Designing a minibinder for the DOMON domain of MOXD1 homolog 1

The target is the DOMON domain of MOXD1 homolog 1 from Drosophila melanogaster.

Target sequence: GLYWLKWWINANENSIYFEVTVHTRGFAGLGFSKDGRLARADMVLMWVDDATGHPNVLDCHGALHPSSGPPLQDDTQNYDVLDGKQNGTHTILKFKRKIETCDPFDIPLSADTFKVLWSIG

Starting 68-residue minibinder: QSESRKNVDGYTIIATASRDEEGRHSLVIDVINDDGDDDDDDIFEAKVEIYNDDNNRITIADAFVIRR

A model of the two together, with the target as the first chain:
């Protein structure tokens, strides 16, 4: 597959964990929509720096419409990068964040709509 | 295991949702060029919206593919 996502909740930490494998040496994205309307999507961009090998996860937001331009970086970064590597074809990242309220994700994977974004660079 | 497919702009997008033995969620997205060309070479960006219902069935709600 082009994009593999695994996620799960650690109730003791009140955290959600992500493991992403994507068939690109560029960057990938993962986004969540809170209401299914044309509201802004909460997004995260992820990549491994080709020169340094450092993994990066960037908390962003953006419009859901394709013509809205690139995502905008959020003032607060809420993700912890746990691991990251890149081979000749794939980028592999592991990261987590805290669940800040009962409903901050409104995650489509359980009962709602979510958005999966990626870019092949 | 649940699967959904959607055709967009000459591509077939296949989303597959499952759970592992530990109950962790897994989602795999594949994009296939309907013309039989290499599917990764022409794609600049893809967006896929997915609903997951109470029976753990997924449906691709919307999708976009942007070519280079």
């Amino acid at each position: 597959g082009l994009y593999w996502l695994k996620w799960w909740i650690n109730a003791n930490e009140n955290s959600i964990y992500f493991e992403v494998t994507v068939h690109t040496r560029g960057f990938a994205g993962l986004g969540f929509s809170k209401d299914g309307r044309l509201a802004r999507a909460d997004m995260v961009l992820m990549w491994v720096d080709d020169a340094t090998g450092h993994p990066n996860v960037l908390d962003c937001h953006g419009a859901l419409h394709p013509s809205s331009g690139p995502p905008l970086q959020d003032d607060t970064q809420n993700y912890d990068v746990l691991d990251g590597k890149q081979n000749g074809t794939h980028t592999i990242l592991k990261f987590k964040r805290k669940i800040e309220t009962c409903d901050p994700f409104d995650i489509p994977l359980s009962a709602d709509t979510f958005k999966v974004l990626w870019s092949i660079g | 295991q649940s699967e959904s497919r959607k055709n967009v702009d000459g591509y077939t997008i296949i989303a597959t949702a499952s759970r592992d033995e530990e109950g962790r969620h897994s989602l795999v997205i594949d994009v296939i060029n309907d013309d039989g060309d290499d599917d990764d070479d022409d794609i600049f960006e893809a967006k896929v919206e997915i609903y997951n219902d109470d029976n753990n069935r997924i449906t691709i709600a919307d999708a976009f593919v942007i070519r280079r």

The site centers on two target strands, L2 to W8 and D112 to G121, which offer backbone hydrogen bonds, hydrophobic side chains such as W7 and W118, and charged ones such as K6 and K115. All structures here are computed, and all outcomes are predictions rather than measurements. Each candidate is made from the template, the best design so far.

1. Binder H25 pairs its backbone with target W7, S26 grazes target L5 and K6, and K47 rests on target L117. Do H25→M, S26→L and K47→N make the binder stick better? No, predicted binding is worse, so the template stays. M25 keeps the pairing, L26 meets target W4 and K6, and N47 hydrogen-bonds to target G36, while binder F64 leaves target P66. These mostly added contacts do not explain the decline.

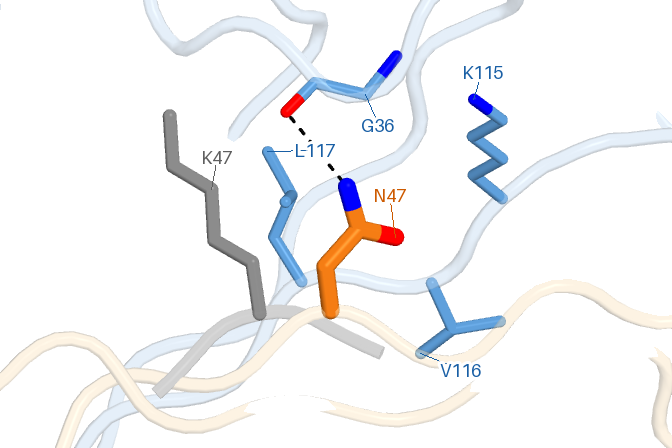
K47→N near target G36, K115 and L117, with the old side chain gray, the new one orange and target residues blue. Here and below, any dashes link polar atoms that lie close in one sampled model; the description keeps to bonds found in a majority of the models.

2. Binder S26 skims target L5 and K6, and N52 hydrogen-bonds to the backbone of target L109. Do S26→P and N52→K improve binding? Yes, predicted binding goes up, and both enter the template. P26 lies against target K6, and K52 pairs backbones with target D112. The binder shifts, with its L27 replacing H25 as the partner of target W7. This new strand alignment may be the benefit, though neither substitution is tested alone.

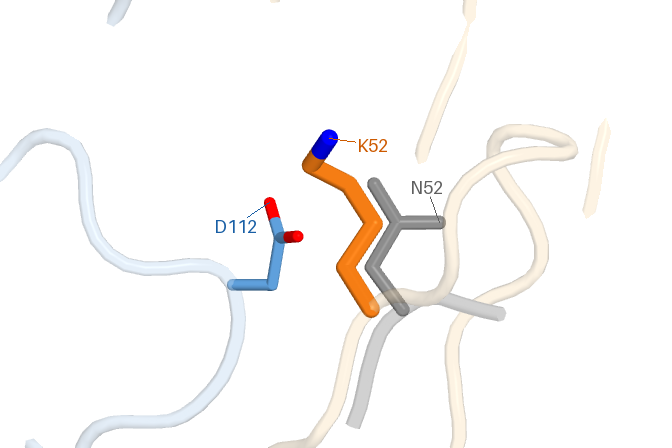
N52→K beside target D112.

3. Binder E45 brushes target W118 and S119, and K52 pairs with target D112. How does a candidate with E45→F and K52→N fare against the template? It fares far worse in the prediction and is dropped. No reliable binding arrangement emerges, so contacts cannot show which substitution is responsible.

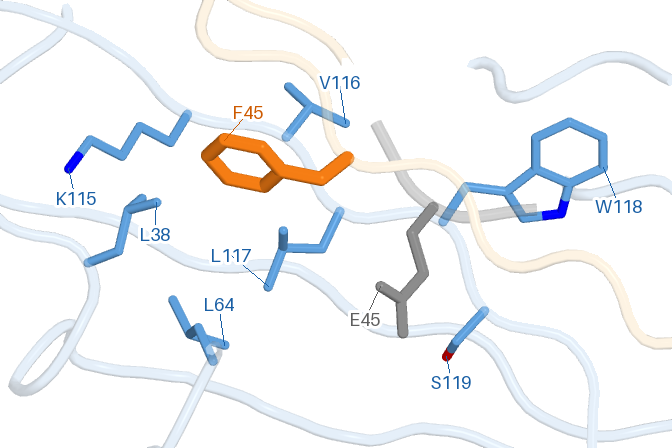
E45→F with target L38, L64, L117 and W118.

4. Binder L27 pairs with and leans on target W7, E45 grazes target W118 and S119, and K52 pairs with target D112. Do L27→V, E45→F and K52→D weaken binding? Yes, predicted binding falls sharply, and the template stands. The binder's placement is uncertain. An aspartate near target D112 could be repelled, but that is only a chemical guess.

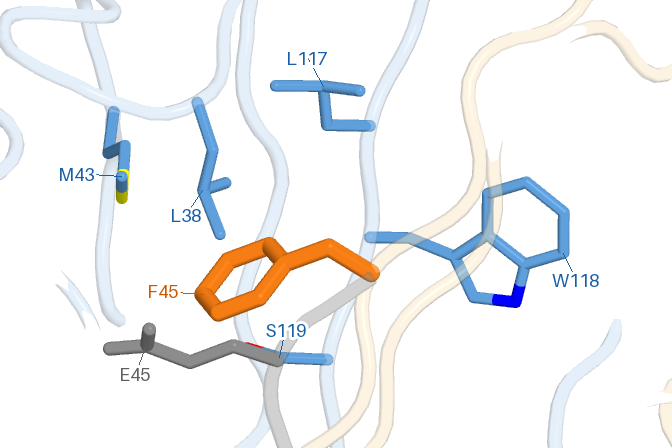
E45→F with target L38, M43, W118 and S119.

5. Binder D40 lightly touches target H23, and D54 sits near the like charge of target D112. Would I regret ordering D40→T and D54→K? Probably; predicted binding is far worse, and neither is kept. T40 only skims target L2 and H23, and K54 finds no steady partner. The binder slips back to pairing H25 with target W7, which may outweigh any relief of charge repulsion.

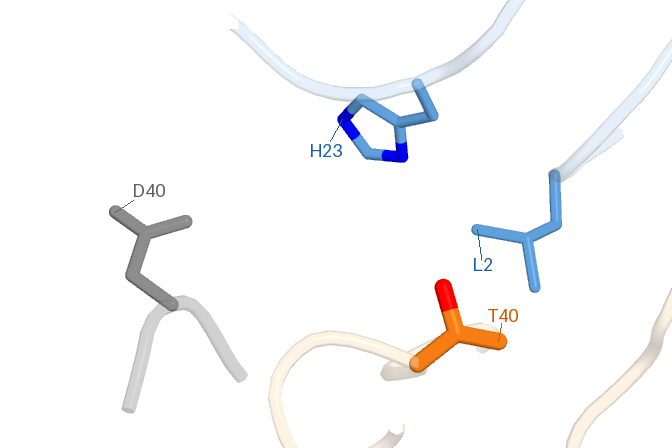
D40→T near target L2 and H23.

6. Binder E45 brushes target W118 and S119, while I50 nestles against target W7 and F114 and pairs with the latter. Do E45→M and I50→L make the binder hold on better? Yes, modelled binding improves, and this becomes the template. M45 reaches target L38 and binder D39 meets target H23, while L50 only grazes target W7 and T113. Some packing on target L2 and W118 disappears, so the contacts give no clear reason for the gain.

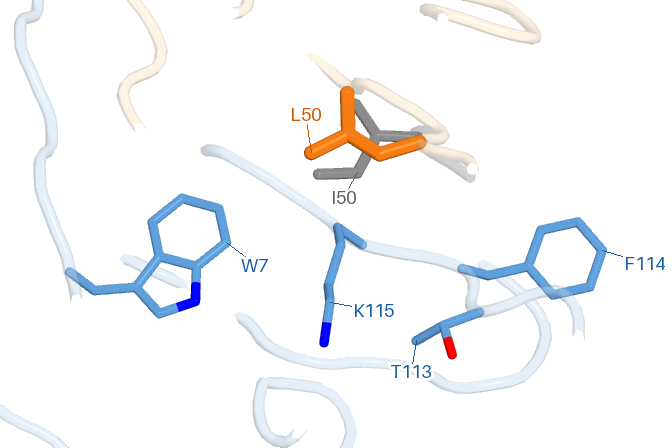
I50→L among target W7, T113 and F114.

7. Binder loop residue D38 touches target L2 and H23 and hydrogen-bonds through its backbone to H23. Does D38→T help binding? No, predicted binding stays about the same, and D38 remains. T38 scarcely reaches H23, but binder I29 regains target W118, and binder D30 and D37 engage target G1. The gains and losses may cancel.

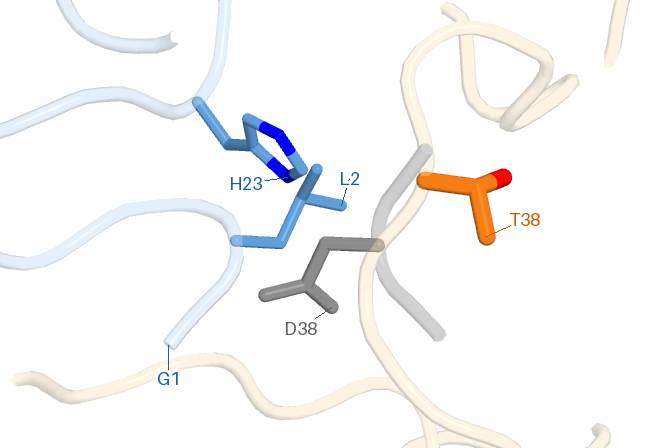
D38→T near target G1, L2 and H23.

8. Binder F44 lies against target L64, H65 and P66, and K47 against target G36. How does the candidate with F44→Y and K47→L compare? It is predicted to fare about equally, so the template is unchanged. Y44 pairs backbones with target I120, and L47 contacts target L38, K115 and L117. One contact patch seems to be traded for another of similar worth.

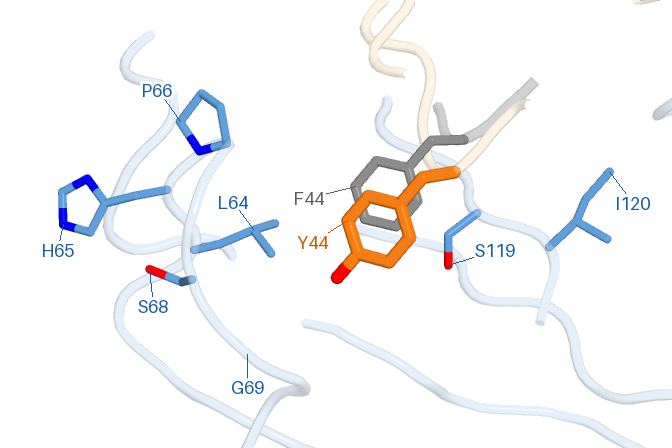
F44→Y with target L64, H65, P66 and I120.

9. Binder M45 touches target L38, A46 pairs with target L117, and K47 touches target G36. Do M45→E, A46→G and K47→L weaken binding? No, they are predicted to strengthen it, and all are carried forward. E45 hardly touches the target, G46 pairs with target W118, and L47 rests on target K115 and L117. Binder F44 gains target L2 and W118, and binder V65 also reaches W118. The strand probably seats better against this hydrophobic patch, though no single substitution can take the credit.

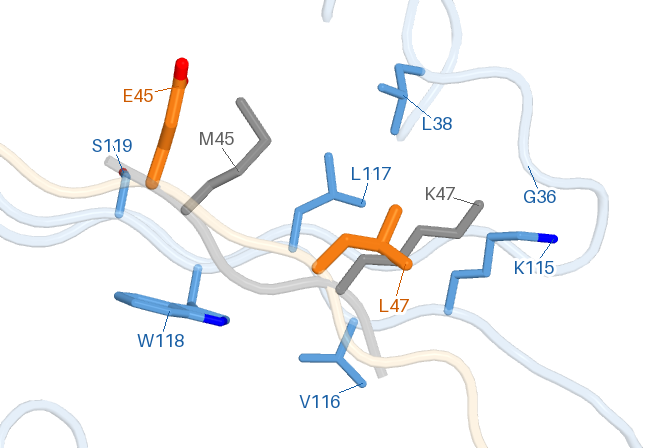
K47→L and M45→E near target L38, K115, L117 and W118.

10. Binder D40 skims the target loops around H23 and G88, while D54 touches target S110 and hydrogen-bonds to A111. Are D40→W and D54→P substitutions I would regret? Probably; computed binding is far worse, so the template stays. Neither new residue holds a steady contact, and binder H25 again displaces L27 at target W7. As in candidate 5, changing both aspartates appears to unsettle the strand alignment.

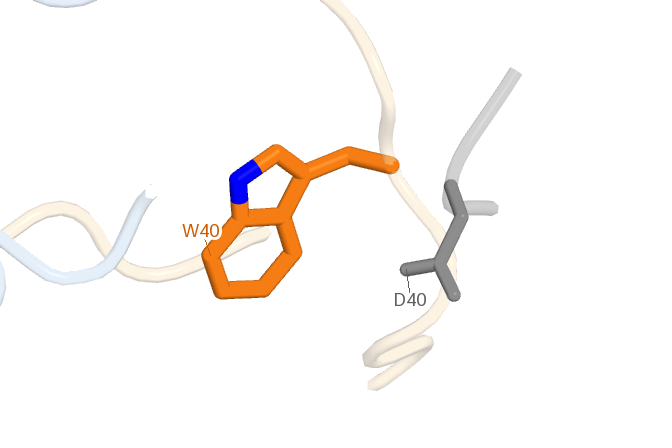
D40→W, with no target residue close enough to be drawn.

11. Binder F44 now sits against target L2, W118 and I120 and pairs backbones with I120. Does F44→Y alone make the binder stick better? Yes, predicted binding improves slightly, and Y44 joins the template. Tyrosine keeps the aromatic ring and the same contacts, which leaves the small benefit of its hydroxyl unexplained.

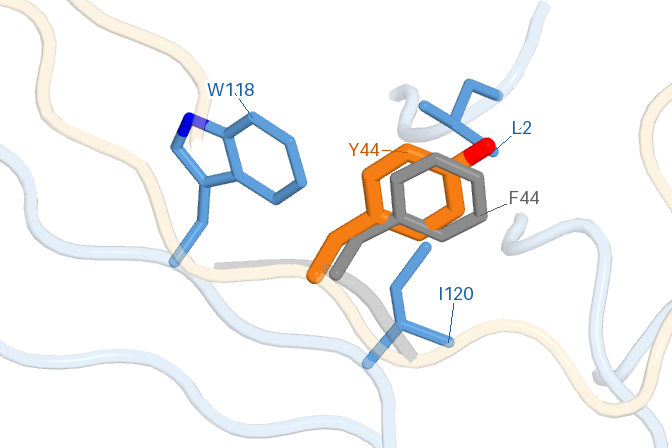
F44→Y against target L2, W118 and I120.

12. Binder D54 hydrogen-bonds to the backbone of target A111. Does D54→M raise affinity? No, predicted affinity stays about the same, and D54 is retained. M54 lies against target S110 and A111, and binder K52 gains hydrogen bonds to target P108 and L109, perhaps offsetting the lost bond. This tolerance hints that position 40 matters in candidates 5 and 10, although they put different residues at 54.

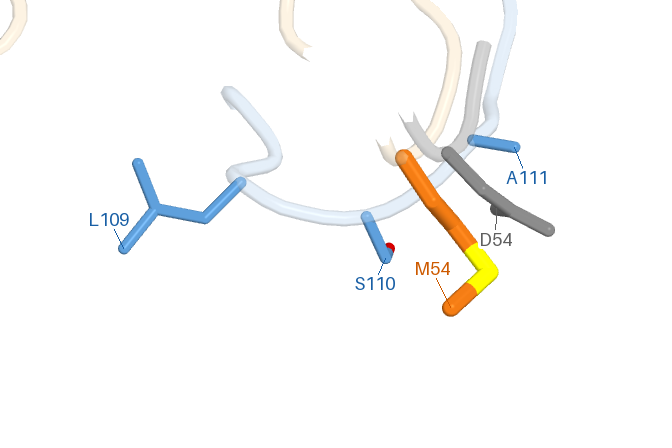
D54→M beside target L109, S110 and A111.

13. Binder V31 pairs with target L2 and Y3 and contacts both, along with W118. Binder L47 rests on target K115 and L117, and D54 bonds to target A111. How do V31→W, L47→V and D54→F fare together? They fare far worse in the prediction and are set aside. V47 keeps the same partners and F54 meets target L109 and A111. W31 keeps its pairing but loses packing on L2, and binder Y44 stops packing against target L2 and I120. The bulky tryptophan may disturb this cluster, but its effect is not isolated.

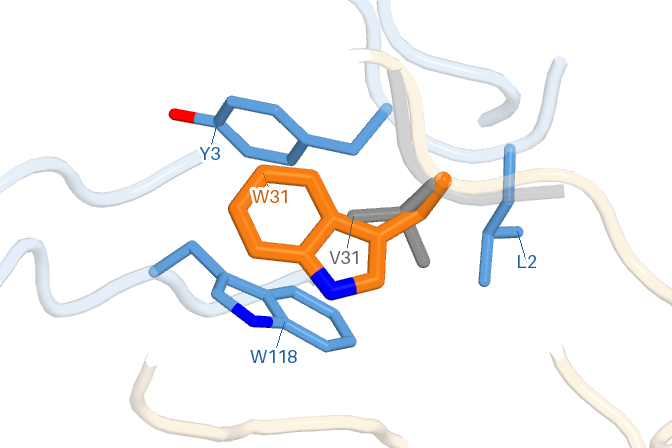
V31→W near target L2, Y3 and W118.

14. Binder D37 touches target H23, I43 touches target G121, and E45 brushes target S67, W118 and S119. Do D37→Q, I43→E and E45→Y weaken binding? No, modelled binding looks unaffected, and the template stays. Q37 and E43 make little or no contact, while Y45 lies on target L64, H65 and P66, possibly compensating. An aromatic ring can evidently fit at 45 in this setting.

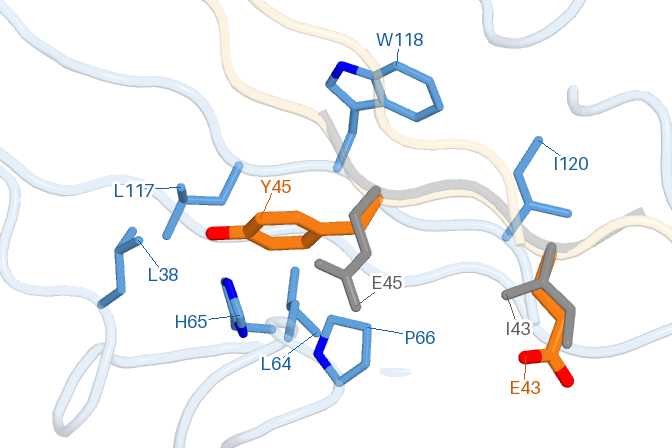
E45→Y and I43→E with target L64, H65, P66 and I120.

15. Binder V48 and K52 pair with target V116 and D112 respectively, and binder F64 grazes target W118. Would I regret choosing V48→T, K52→Q and F64→I? Probably; predicted binding gets worse, and none is kept. Both pairings survive, but I64 has no steady contact, binder V31 loses packing on target L2, and binder L47 leaves target L117. Looser packing or the loss of a positive charge near D112 could be responsible.

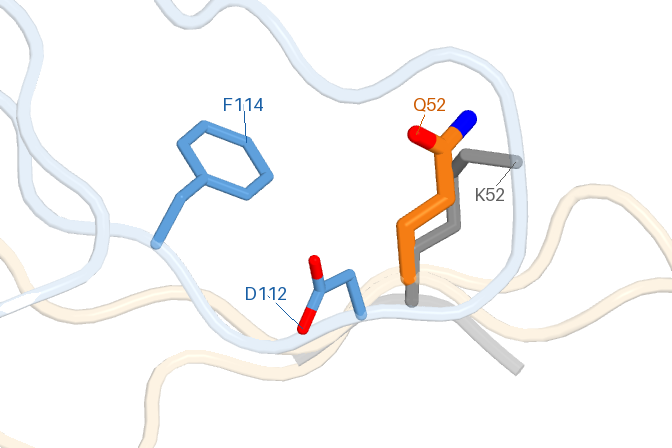
K52→Q beside target D112 and F114.

16. Binder E45 skims target S67, W118 and S119, and V65 leans on W118. Do E45→M and V65→I give a better grip? No, they make predicted binding worse, and the template stands. M45 contacts target L117 and S119, while I65 only brushes W118. Binder Y44 loses its packing on target L2, W118 and I120, and binder I43 takes over only part of it, a plausible cost. E45→M also appears in the improved candidate 6, so its value may depend on its neighbors.

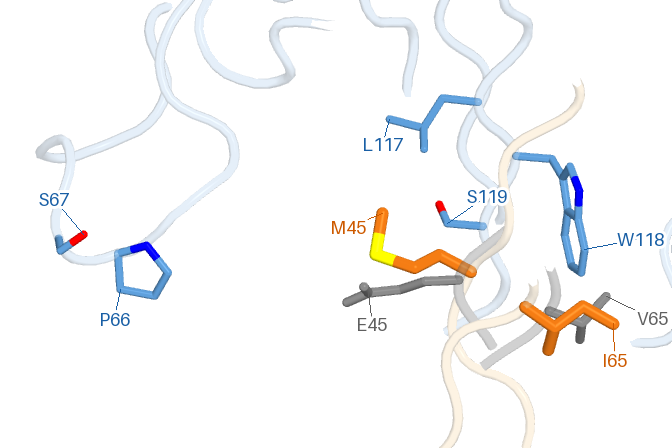
E45→M and V65→I near target L117, W118 and S119.

17. Binder Y44 contacts target L2, W118 and I120, L47 rests on target K115 and L117, and V48 pairs with target V116. Do Y44→F, L47→M and V48→Y improve binding? No, this candidate is predicted to bind far worse and is dropped. It has no dependable placement from which to read contacts. Since phenylalanine at 44 is only slightly behind tyrosine, suspicion falls on the other substitutions, especially the much larger side chain at 48.

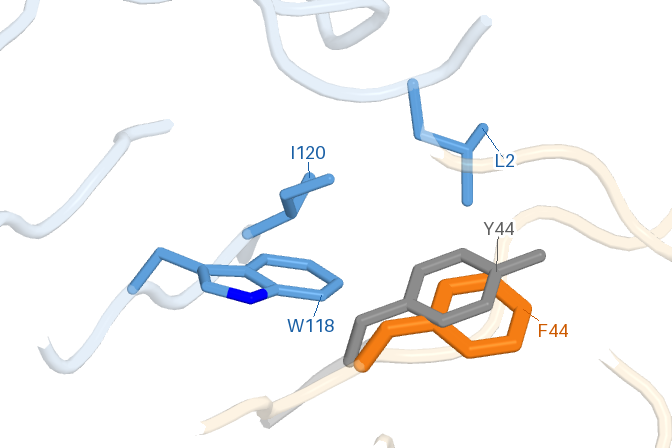
Y44→F with target L2, W118 and I120.

The best design overall is candidate 11, which has a confidently modelled interface and is predicted to bind far better than the start. It carries S26→P, F44→Y, A46→G, K47→L, I50→L and N52→K.

Final sequence: QSESRKNVDGYTIIATASRDEEGRHPLVIDVINDDGDDDDDDIYEGLVELYKDDNNRITIADAFVIRR

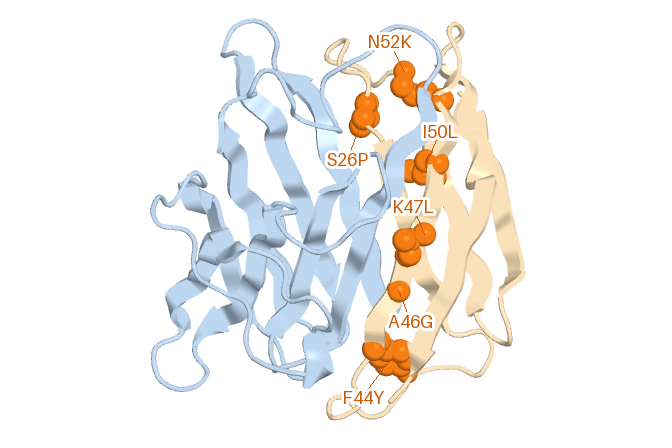
The whole final complex, with the target pale blue, the binder pale orange and side chains that differ from the start as orange spheres.

The predictions favor a binder that pairs backbones with both target strands. Binder L27, I29 and V31 run along target W7, L5 and Y3, while binder Y44, G46, V48, L50 and K52 follow target I120, W118, V116, F114 and D112. Proline at 26 and lysine at 52 arrive together with the favored alignment at target W7.

For side chains, they favor a hydrophobic cluster on target L2 and W118, built from valines at binder 31 and 65 and an aromatic ring at 44, with tyrosine slightly ahead. Glycine at 46 and leucine at 47 do well together, the leucine covering target K115 and L117. Binder positions 38 and 54 tolerate threonine and methionine respectively.

The predictions discourage replacing binder D40 and D54 together, as well as combinations that remove K52, put large aromatics at 31 or 48, or pull Y44 out of its cluster. Extra contacts elsewhere seem to be worth little if the strand alignment or this central packing is lost.